# A helical minibinder against a DNA repair methyltransferase

The starting design was a 93-residue minibinder that lay with its second and third helices against methylated-DNA--protein-cysteine methyltransferase from Araneoidea. All structures and changes in binding described here were computed, not measured.

Target sequence: MTRFSSDQVLTQCVQWLKLYFDSEFEAVKKSLPPICPTIFASKGKFTACVWKTLASKVPPGETVSYGALAALCGNEGAGRAVGTAMATNPIPLVVPCHRVIRSDGTLGQYSGGKGNHTKVWLLGHEGAIHS

Starting design: MSKSEKEKLKQLLEHMKKELADIGKIPDKEERQKKGKEILLEFIEELFKKGGFHEELFKVFLYVFEYIEELFSKKDYPKNPEDFDVDKILEKV

Modelled complex:
């Protein structure tokens, strides 16, 4: 894997955020910024897998259940561990924890309920829900 | 983060507070949303260009974003400018 300088990573992350909020989702899907592996090393291998899988496999406008994400990471019964991984997400939006919802389609709690408004907004912005 | 970095961040947040207060006075929701988006994009550039891309500044970004999203909502209640508390935000870093 080609290493990026800190300036290149910064430029790509800023550009990506601007594209995301400007509703340029086709560009957003194609240009995931390089995420420093040390950000993911703060937790165990399953949690790192959850973050990487979520960022690479669940694009704007789509959602995934806690259980389905756990299964994608090789641990079908680990939905609660996925919930913990969402609560400890070191870089929201780039790792799109707001796209993880319950299997019945309900949004669940986000940051103790305060984040529900933000989760609804982000999903609506992406066209994943109608609000 | 250093005292110098916190002072630069404070100046940016005070600028944002003033801009958002002016935007909140706009009665037309679509104009308010358009200007809110413009200021959000400017904030992203200024925040991360000067401070880098790391967890502490991303927390600041999300807090400010939560405030700005109220400008995007359908409700006609403009956000109270005093709810944008620069000192409280700075405590998070």
């Amino acid at each position: 894997m080609t290493r990026f300088s800190s300036d290149q990573v910064l430029t790509q992350c800023v550009q990506w955020l601007k594209l995301y909020f400007d509703s340029e989702f086709e560009a957003v899907k194609k240009s995931l910024p390089p995420i420093c592996p040390t950000i993911f090393a703060s937790k165990g291998k399953f949690t790192a897998c959850v973050w990487k899988t979520l960022a690479s496999k669940v694009p704007p406008g789509e959602t995934v259940s806690y259980g389905a994400l756990a299964a994608l990471c090789g641990n079908e019964g680990a939905g609660r561990a996925v919930g913990t991984a969402m609560a400890t997400n070191p870089i929201p939006l780039v790792v799109p924890c707001h796209r993880v919802i319950r299997s019945d389609g309900t949004l669940g709690q986000y940051s103790g309920g305060k984040g529900n408004h933000t989760k609804v907004w982000l999903l609506g912005h992406e066209g994943a829900i109608h609000s | 983060m250093s005292k110098s970095e916190k002072e630069k961040l404070k100046q940016l947040l005070e600028h944002m507070k003033k801009e958002l207060a002016d935007i909140g006075k706009i009665p037309d929701k679509e104009e308010r949303q358009k200007k809110g988006k413009e200021i959000l994009l400017e904030f992203i550039e200024e925040l991360f260009k000067k401070g880098g891309f790391h967890e502490e500044l991303f927390k600041v970004f999300l807090y400010v974003f939560e405030y700005i999203e109220e400008l995007f909502s359908k409700k006609d209640y403009p956000k109270n400018p005093e709810d944008f508390d620069v000192d409280k935000i700075l405590e998070k870093v």

The binder's second helix ran along the target helix bearing Val14, Leu17, Lys18, Phe21 and Asp22. Its third helix crossed the target's Ile91–Leu93 loop and reached His117, Thr118, Trp121 and Leu122 on another helix. Between the two, the binder's loop residue Phe53 rested on the target's Cys13 and Ile91. Each mutant was made from, and compared with, the best design so far, called the incumbent.

## The hydrophobic middle of the interface

Once methionine was in place of both Phe53 and Phe61, and asparagine in place of Phe72, predicted affinity was lower. In the starting design these rings had covered the target's Cys13 and Ile91, Phe21 and Leu93, and Trp121, respectively. The mutant could not be placed reliably, perhaps because so much aromatic surface went at once.

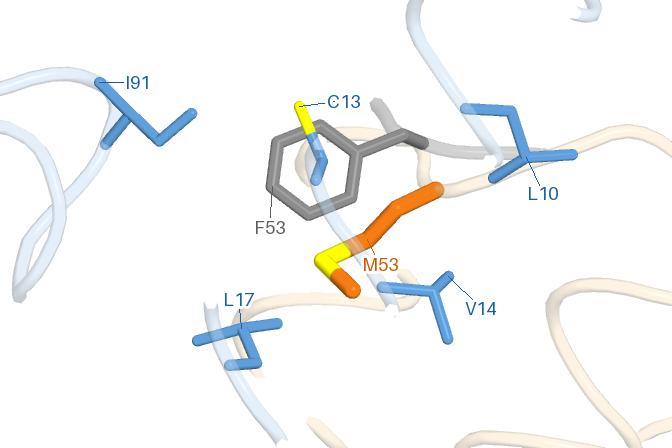
Methionine (orange) in place of Phe53 (gray), overlaid on the earlier pose near target residues Cys13, Leu17 and Ile91 (blue). Only one of the repeated predictions is pictured each time, with dashes for its possible hydrogen bonds; the text counts only contacts that most of the models share.

The next mutant had phenylalanine in place of Met16, isoleucine in place of Leu41 and methionine in place of Leu62, and it was predicted to bind far more tightly. Binder position 16 made no lasting contact with the target before or after, and position 41 stayed against the target's Lys18. Met62 kept the leucine's contact with target Pro92 and added Leu93, plausibly because a longer, flexible chain follows the loop better. No single change could be credited, and all three entered the new incumbent.

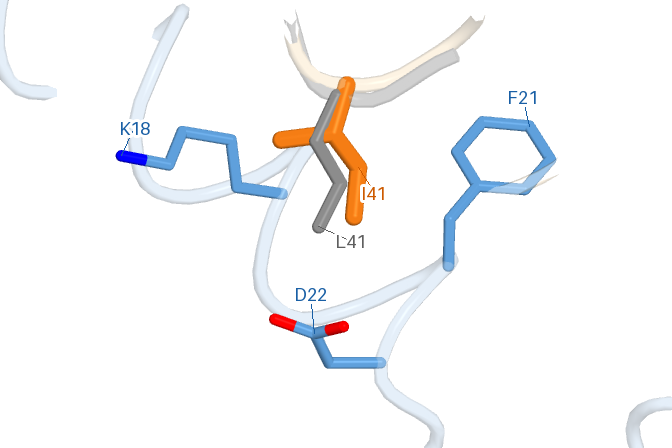
Isoleucine in place of Leu41, beside the target's Lys18, Phe21 and Asp22.

Swapping in leucine in place of both Phe58 and Phe61 gave a far weaker binder in the prediction. Phe58 had lain on the target's Leu17, Ile91 and Pro92, and Phe61 on its Leu17, Phe21 and Leu93. No dependable arrangement emerged for the mutant. Leucine is hydrophobic too, but probably too small to fill the space between target helix and loop.

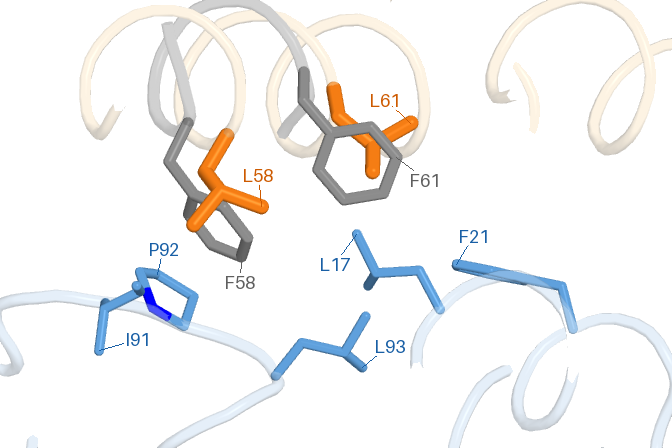
Leucines in place of Phe58 and Phe61, with the target's Leu17, Phe21 and Ile91–Leu93.

## Along the target's Val14–Asp22 helix

Valine in place of Ile44, with tyrosine in place of Phe48, was expected to weaken the complex greatly. Ile44 had packed against the target's Leu17 and Phe21, and Phe48 against its Val14 and Leu17. The mutant's position was uncertain, but valine may have left a gap, or the tyrosine hydroxyl may have lacked a partner on this nonpolar surface.

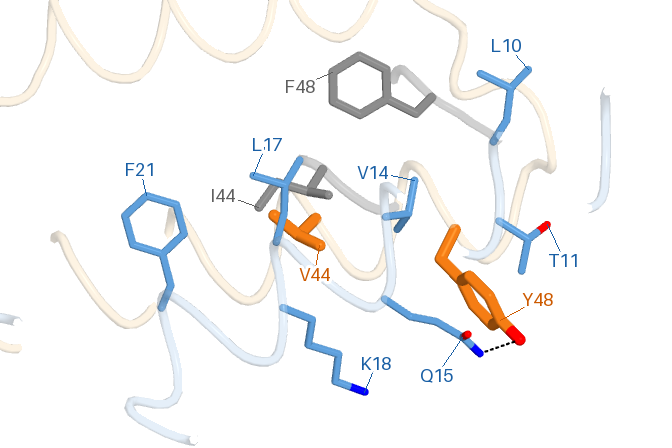
Valine in place of Ile44 and tyrosine in place of Phe48, facing the target's Val14, Leu17 and Phe21.

With valine again in place of Ile44, and glutamine in place of Met62, computed affinity fell sharply. The model found no convincing way to seat this mutant. Glutamine is close to methionine in length, but its amide seems ill suited to the target's Pro92 and Leu93, which Met62 had covered. The shared valine could also explain both this result and the previous one.

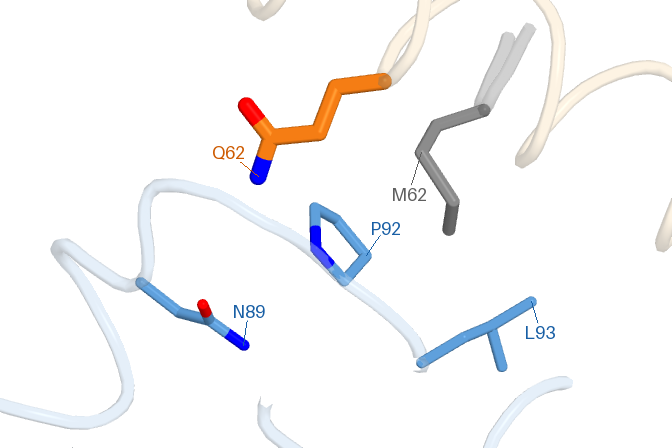
Glutamine in place of Met62, near the target's Asn89, Pro92 and Leu93.

Methionine in place of Lys37 and arginine in place of Ile44 made a far looser binder than the incumbent, as modelled. Lys37 had formed a salt bridge with the target's Asp22 and a hydrogen bond to the backbone of its Phe21, and methionine's side chain can do neither. Arginine brought a charge to the spot where isoleucine had met the target's Leu17 and Phe21. That was probably costly, although no trustworthy structure showed it.

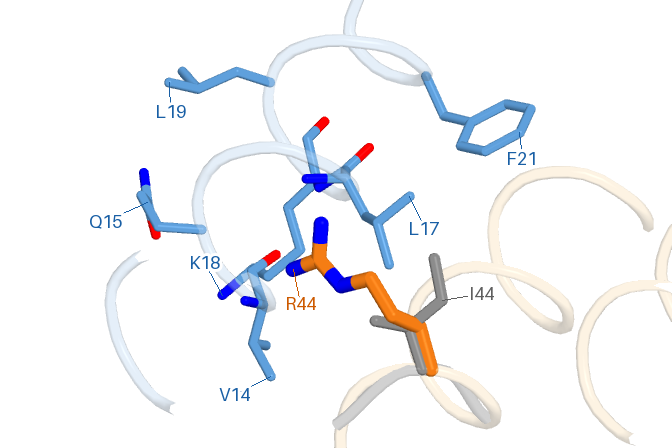
Arginine in place of Ile44, overlaid on the earlier pose by the target's Leu17, Lys18 and Phe21.

## The binder's loop and its flanking helices

Putting tyrosine in place of Phe53, leucine in place of Phe65 and arginine in place of Glu69 left a much weaker predicted binder. Phe53 had sat among the target's Cys13, Ile35 and Ile91, and Phe65 had spanned its Phe21, Thr118, Trp121 and Leu122. Glu69 had hydrogen-bonded to target His117 and Thr118. With no settled binding mode, the added hydroxyl, lost ring and reversed charge all remained suspects.

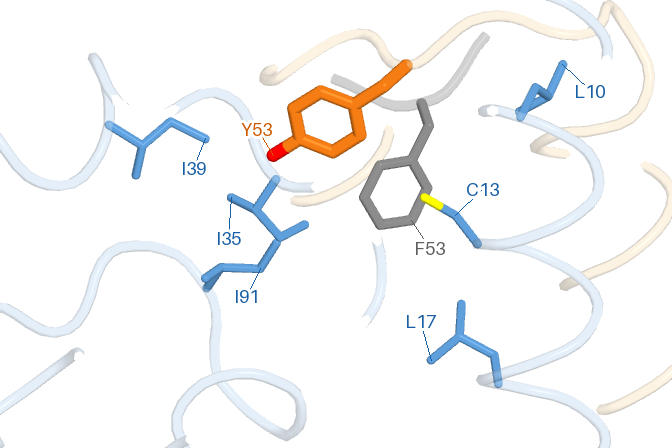
Tyrosine in place of Phe53, overlaid on the earlier pose among the target's Cys13, Ile35 and Ile91.

Tyrosine in place of Phe61, alongside isoleucine in place of Glu70, was expected to destabilize the complex severely. Glu70 had only grazed the target's His117, whereas Phe61 had been lodged against its Leu17, Phe21 and Leu93. The mutant had no well-defined placement. Burying a hydroxyl among those hydrophobic residues seems the likelier cause, though the changes were not separated.

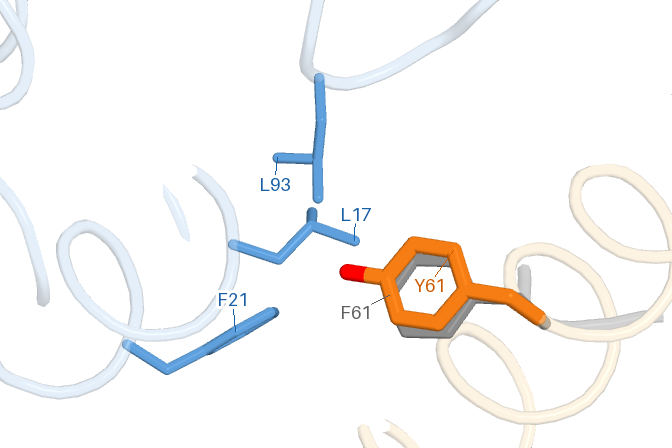
Tyrosine in place of Phe61, with the target's Leu17, Phe21 and Leu93.

Once leucine stood in place of both Ile44 and Phe48, and tyrosine in place of Phe53, predicted affinity was far lower. The original side chains had covered a continuous patch including the target's Cys13, Val14, Leu17 and Phe21, and the mutant could not be docked with confidence. All three replacements are conservative, which suggests that this patch is sensitive to shape as well as hydrophobicity.

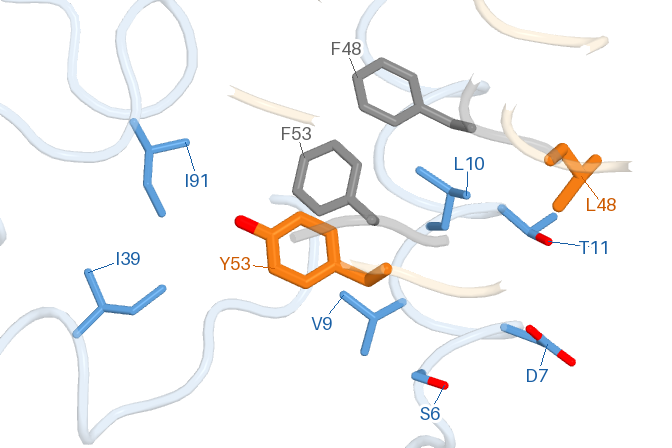
Tyrosine in place of Phe53 and leucine in place of Phe48, near the target's Leu10, Thr11 and Ile91.

## Around the target's Asp22 and Trp121

Histidine in place of Ile41 and alanine in place of Glu69 produced a tighter predicted binder than the incumbent. His41 stayed on the target's Lys18 and added a hydrogen bond to its Asp22. Ala69 gave up the glutamate's hydrogen bonds to target His117 and Thr118 and scarcely reached either.

Elsewhere, binder Lys37 left Asp22 for the target's Trp121, binder Glu70 settled against His117, and binder Phe61 lost touch with target Leu17. The lost polar bonds were apparently dispensable here, perhaps because charged groups pay heavily to shed water. Both changes were carried forward.

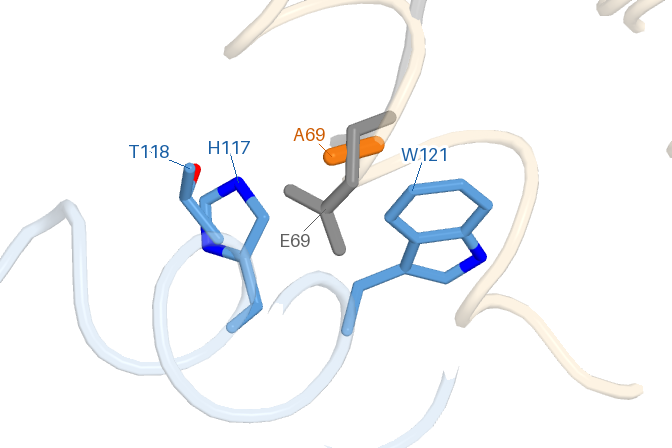
Alanine in place of Glu69, beside the target's His117, Thr118 and Trp121.

Swapping isoleucine back in place of His41, with methionine in place of Phe72, strengthened predicted binding. Ile41 lacked the hydrogen bond but packed against the target's Lys18, Phe21 and Asp22. Met72 lay on the target's Trp121, as the phenylalanine had, and binder Gln33 and Ala69 now closed around that ring too. Binder Phe61 regained target Leu17 while binder Phe58 lost it. Closer packing around Trp121 may explain the gain, and the histidine was evidently not essential. This mutant became the incumbent.

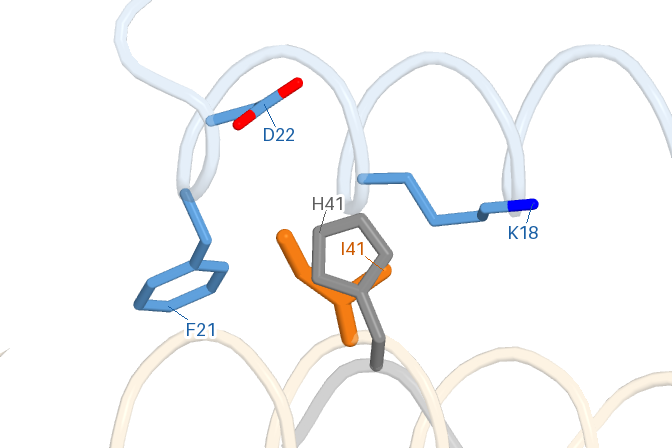
Isoleucine in place of His41, against the target's Lys18, Phe21 and Asp22.

Valine in place of Phe65, with glutamate restored in place of Ala69, was expected to weaken the complex drastically. Phe65 had bridged the target's Phe21 and its Trp121 helix, and Ala69 had rested on Trp121. The mutant's geometry was unresolved. Earlier incumbents had accommodated glutamate, so suspicion falls mainly on valine, which is short and a poor helix former.

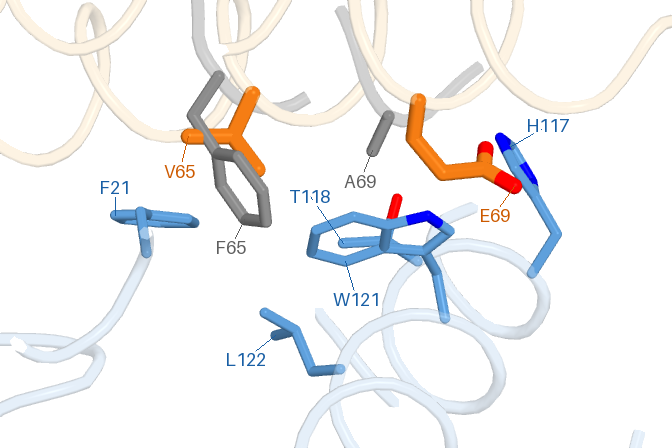
Valine in place of Phe65 and glutamate in place of Ala69, near the target's Phe21, Thr118 and Trp121.

## Across both target helices

With lysine in place of Gln33 and leucine in place of both Phe48 and Phe65, modelled affinity dropped steeply. Gln33 had hydrogen-bonded to the target's Trp121, while the two rings had anchored the binder near target Val14 and Leu122, respectively. No credible complex was obtained, possibly because both anchors shrank together.

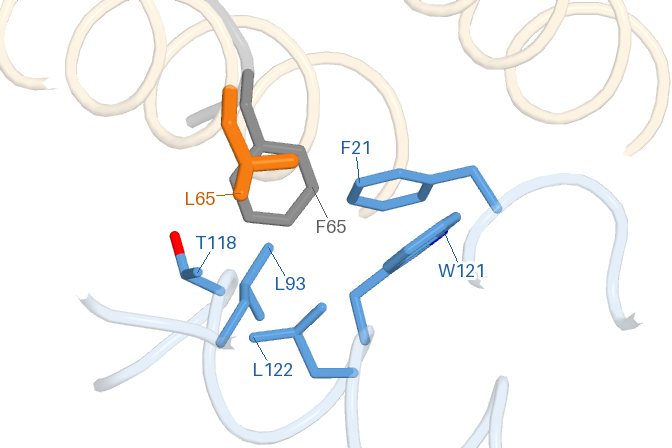
Leucine in place of Phe65, among the target's Phe21, Thr118, Trp121 and Leu122.

The mutant with threonine in place of Ile44 and methionine in place of Phe48 was computed to bind far more loosely. Thr44 met the target's Val14 instead of Leu17 and Phe21, and Met48 kept Val14 but traded Leu17 for Thr11. Binder Glu45 gained packing on target Lys18, but the binder's Gln33 lost its hydrogen bond to Trp121, its Ile41 left Phe21 and its Phe53 left Cys13. The helix seems to have slipped off the hydrophobic center.

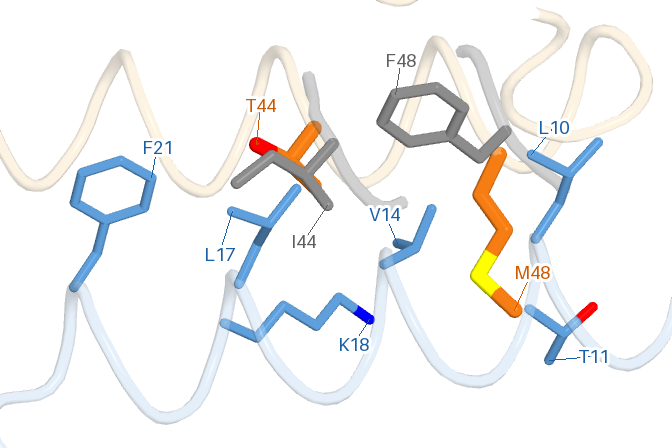
Threonine in place of Ile44 and methionine in place of Phe48, along the target's Thr11, Val14, Leu17 and Phe21.

Introducing tyrosine in place of Phe65 and leucine in place of Glu70 gave a much weaker binder in the model. Glu70 had leaned on the target's His117, and the mutant found no clear resting place. Tyrosine preserved the ring, but its hydroxyl may not fit between the target's Phe21 and Leu122. The leucine could also have contributed.

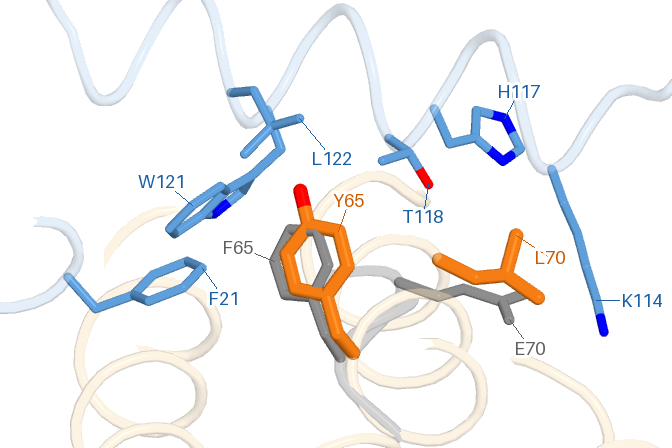
Tyrosine in place of Phe65 and leucine in place of Glu70, by the target's Phe21, His117, Trp121 and Leu122.

## Against the target's Ile91–Leu93 loop

Proline in place of Met62, together with serine in place of Glu70, was expected to weaken the complex greatly. The old side chains had touched the target's Pro92 and Leu93, and its His117, respectively, and their replacements could not be located reliably. Proline lacks the backbone NH needed for helical hydrogen bonding, so it probably distorted the binder's third helix.

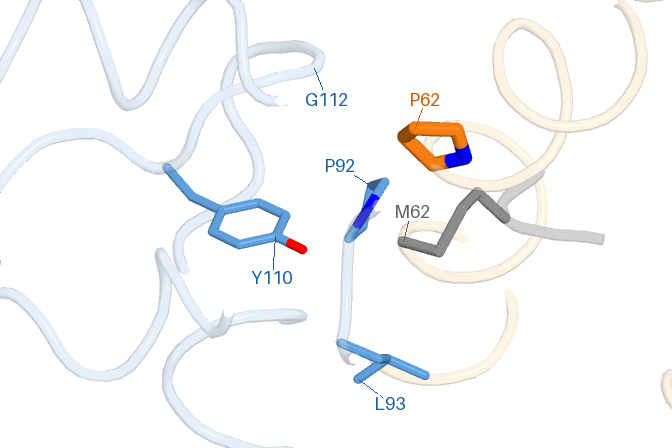
Proline in place of Met62, near the target's Pro92, Leu93 and Tyr110.

Once arginine was in place of Lys37, proline in place of Phe53 and leucine in place of Phe58, predicted affinity was far lower. Arg37 stayed on the target's Trp121. Pro53 kept none of the phenylalanine's contacts with target Cys13, Leu17, Ile35 and Ile91, and Leu58 left Ile91 and Pro92, merely brushing Pro90. Binder Met62 also lost target Leu93, and binder Phe48 shifted from target Leu17 toward Leu10. Removing both rings probably released the grip on the loop.

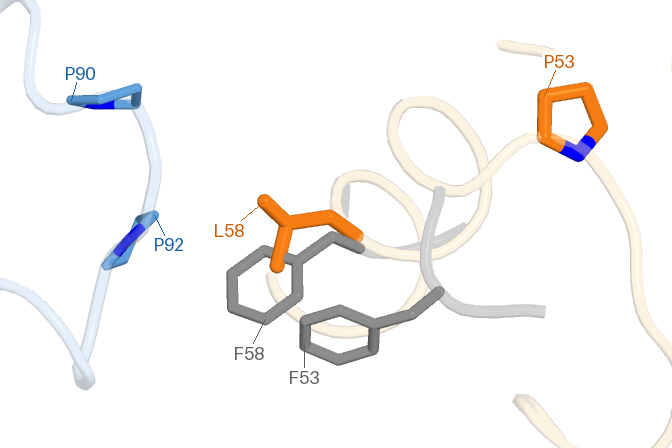
Proline in place of Phe53 and leucine in place of Phe58, with the old binder overlaid on the new pose by the target's Pro90 and Pro92.

## The whole interface

The best design carried phenylalanine in place of Met16, isoleucine in place of Leu41, methionine in place of Leu62, alanine in place of Glu69 and methionine in place of Phe72. It was predicted to bind far more strongly than the starting design, with a confidently modelled interface.

Final design: MSKSEKEKLKQLLEHFKKELADIGKIPDKEERQKKGKEILIEFIEELFKKGGFHEELFKVFMYVFEYIAELMSKKDYPKNPEDFDVDKILEKV

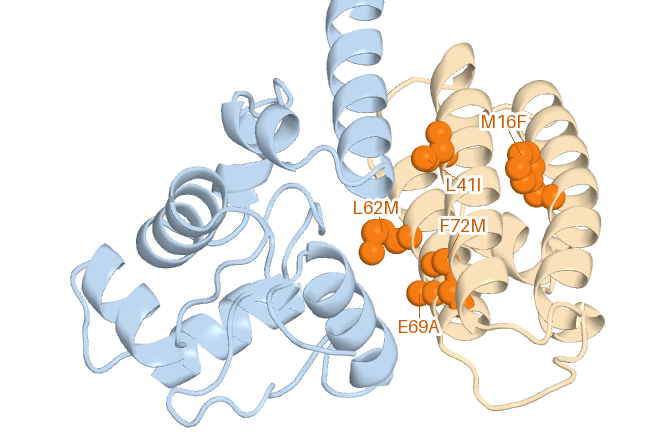
The final complex, with the target in pale blue, the binder in pale orange and the changed side chains as orange spheres.

The predictions favored a broad, closely fitted hydrophobic face, though changes always came in groups and individual preferences remain inferences. That face used binder Ile44 and Phe48 on the target's Val14, Leu17 and Phe21, and binder Phe53, Phe58 and Phe61 between that helix and the Ile91–Leu93 loop. A flexible, nonpolar Met62 covered the loop, and Phe65 linked the target's Phe21 to Trp121 and Leu122.

The rim allowed more variety. The favored arrangement put binder Ile41 and a Glu45 salt bridge at the target's Lys18, and surrounded its Trp121 with the binder's hydrogen-bonding Gln33, Lys37, a small Ala69 and Met72. The predictions argued against shrinking the central phenylalanines or turning them into tyrosines, replacing Ile44 even conservatively, putting polar side chains at binder positions 44 or 62, and placing proline at 53 or 62.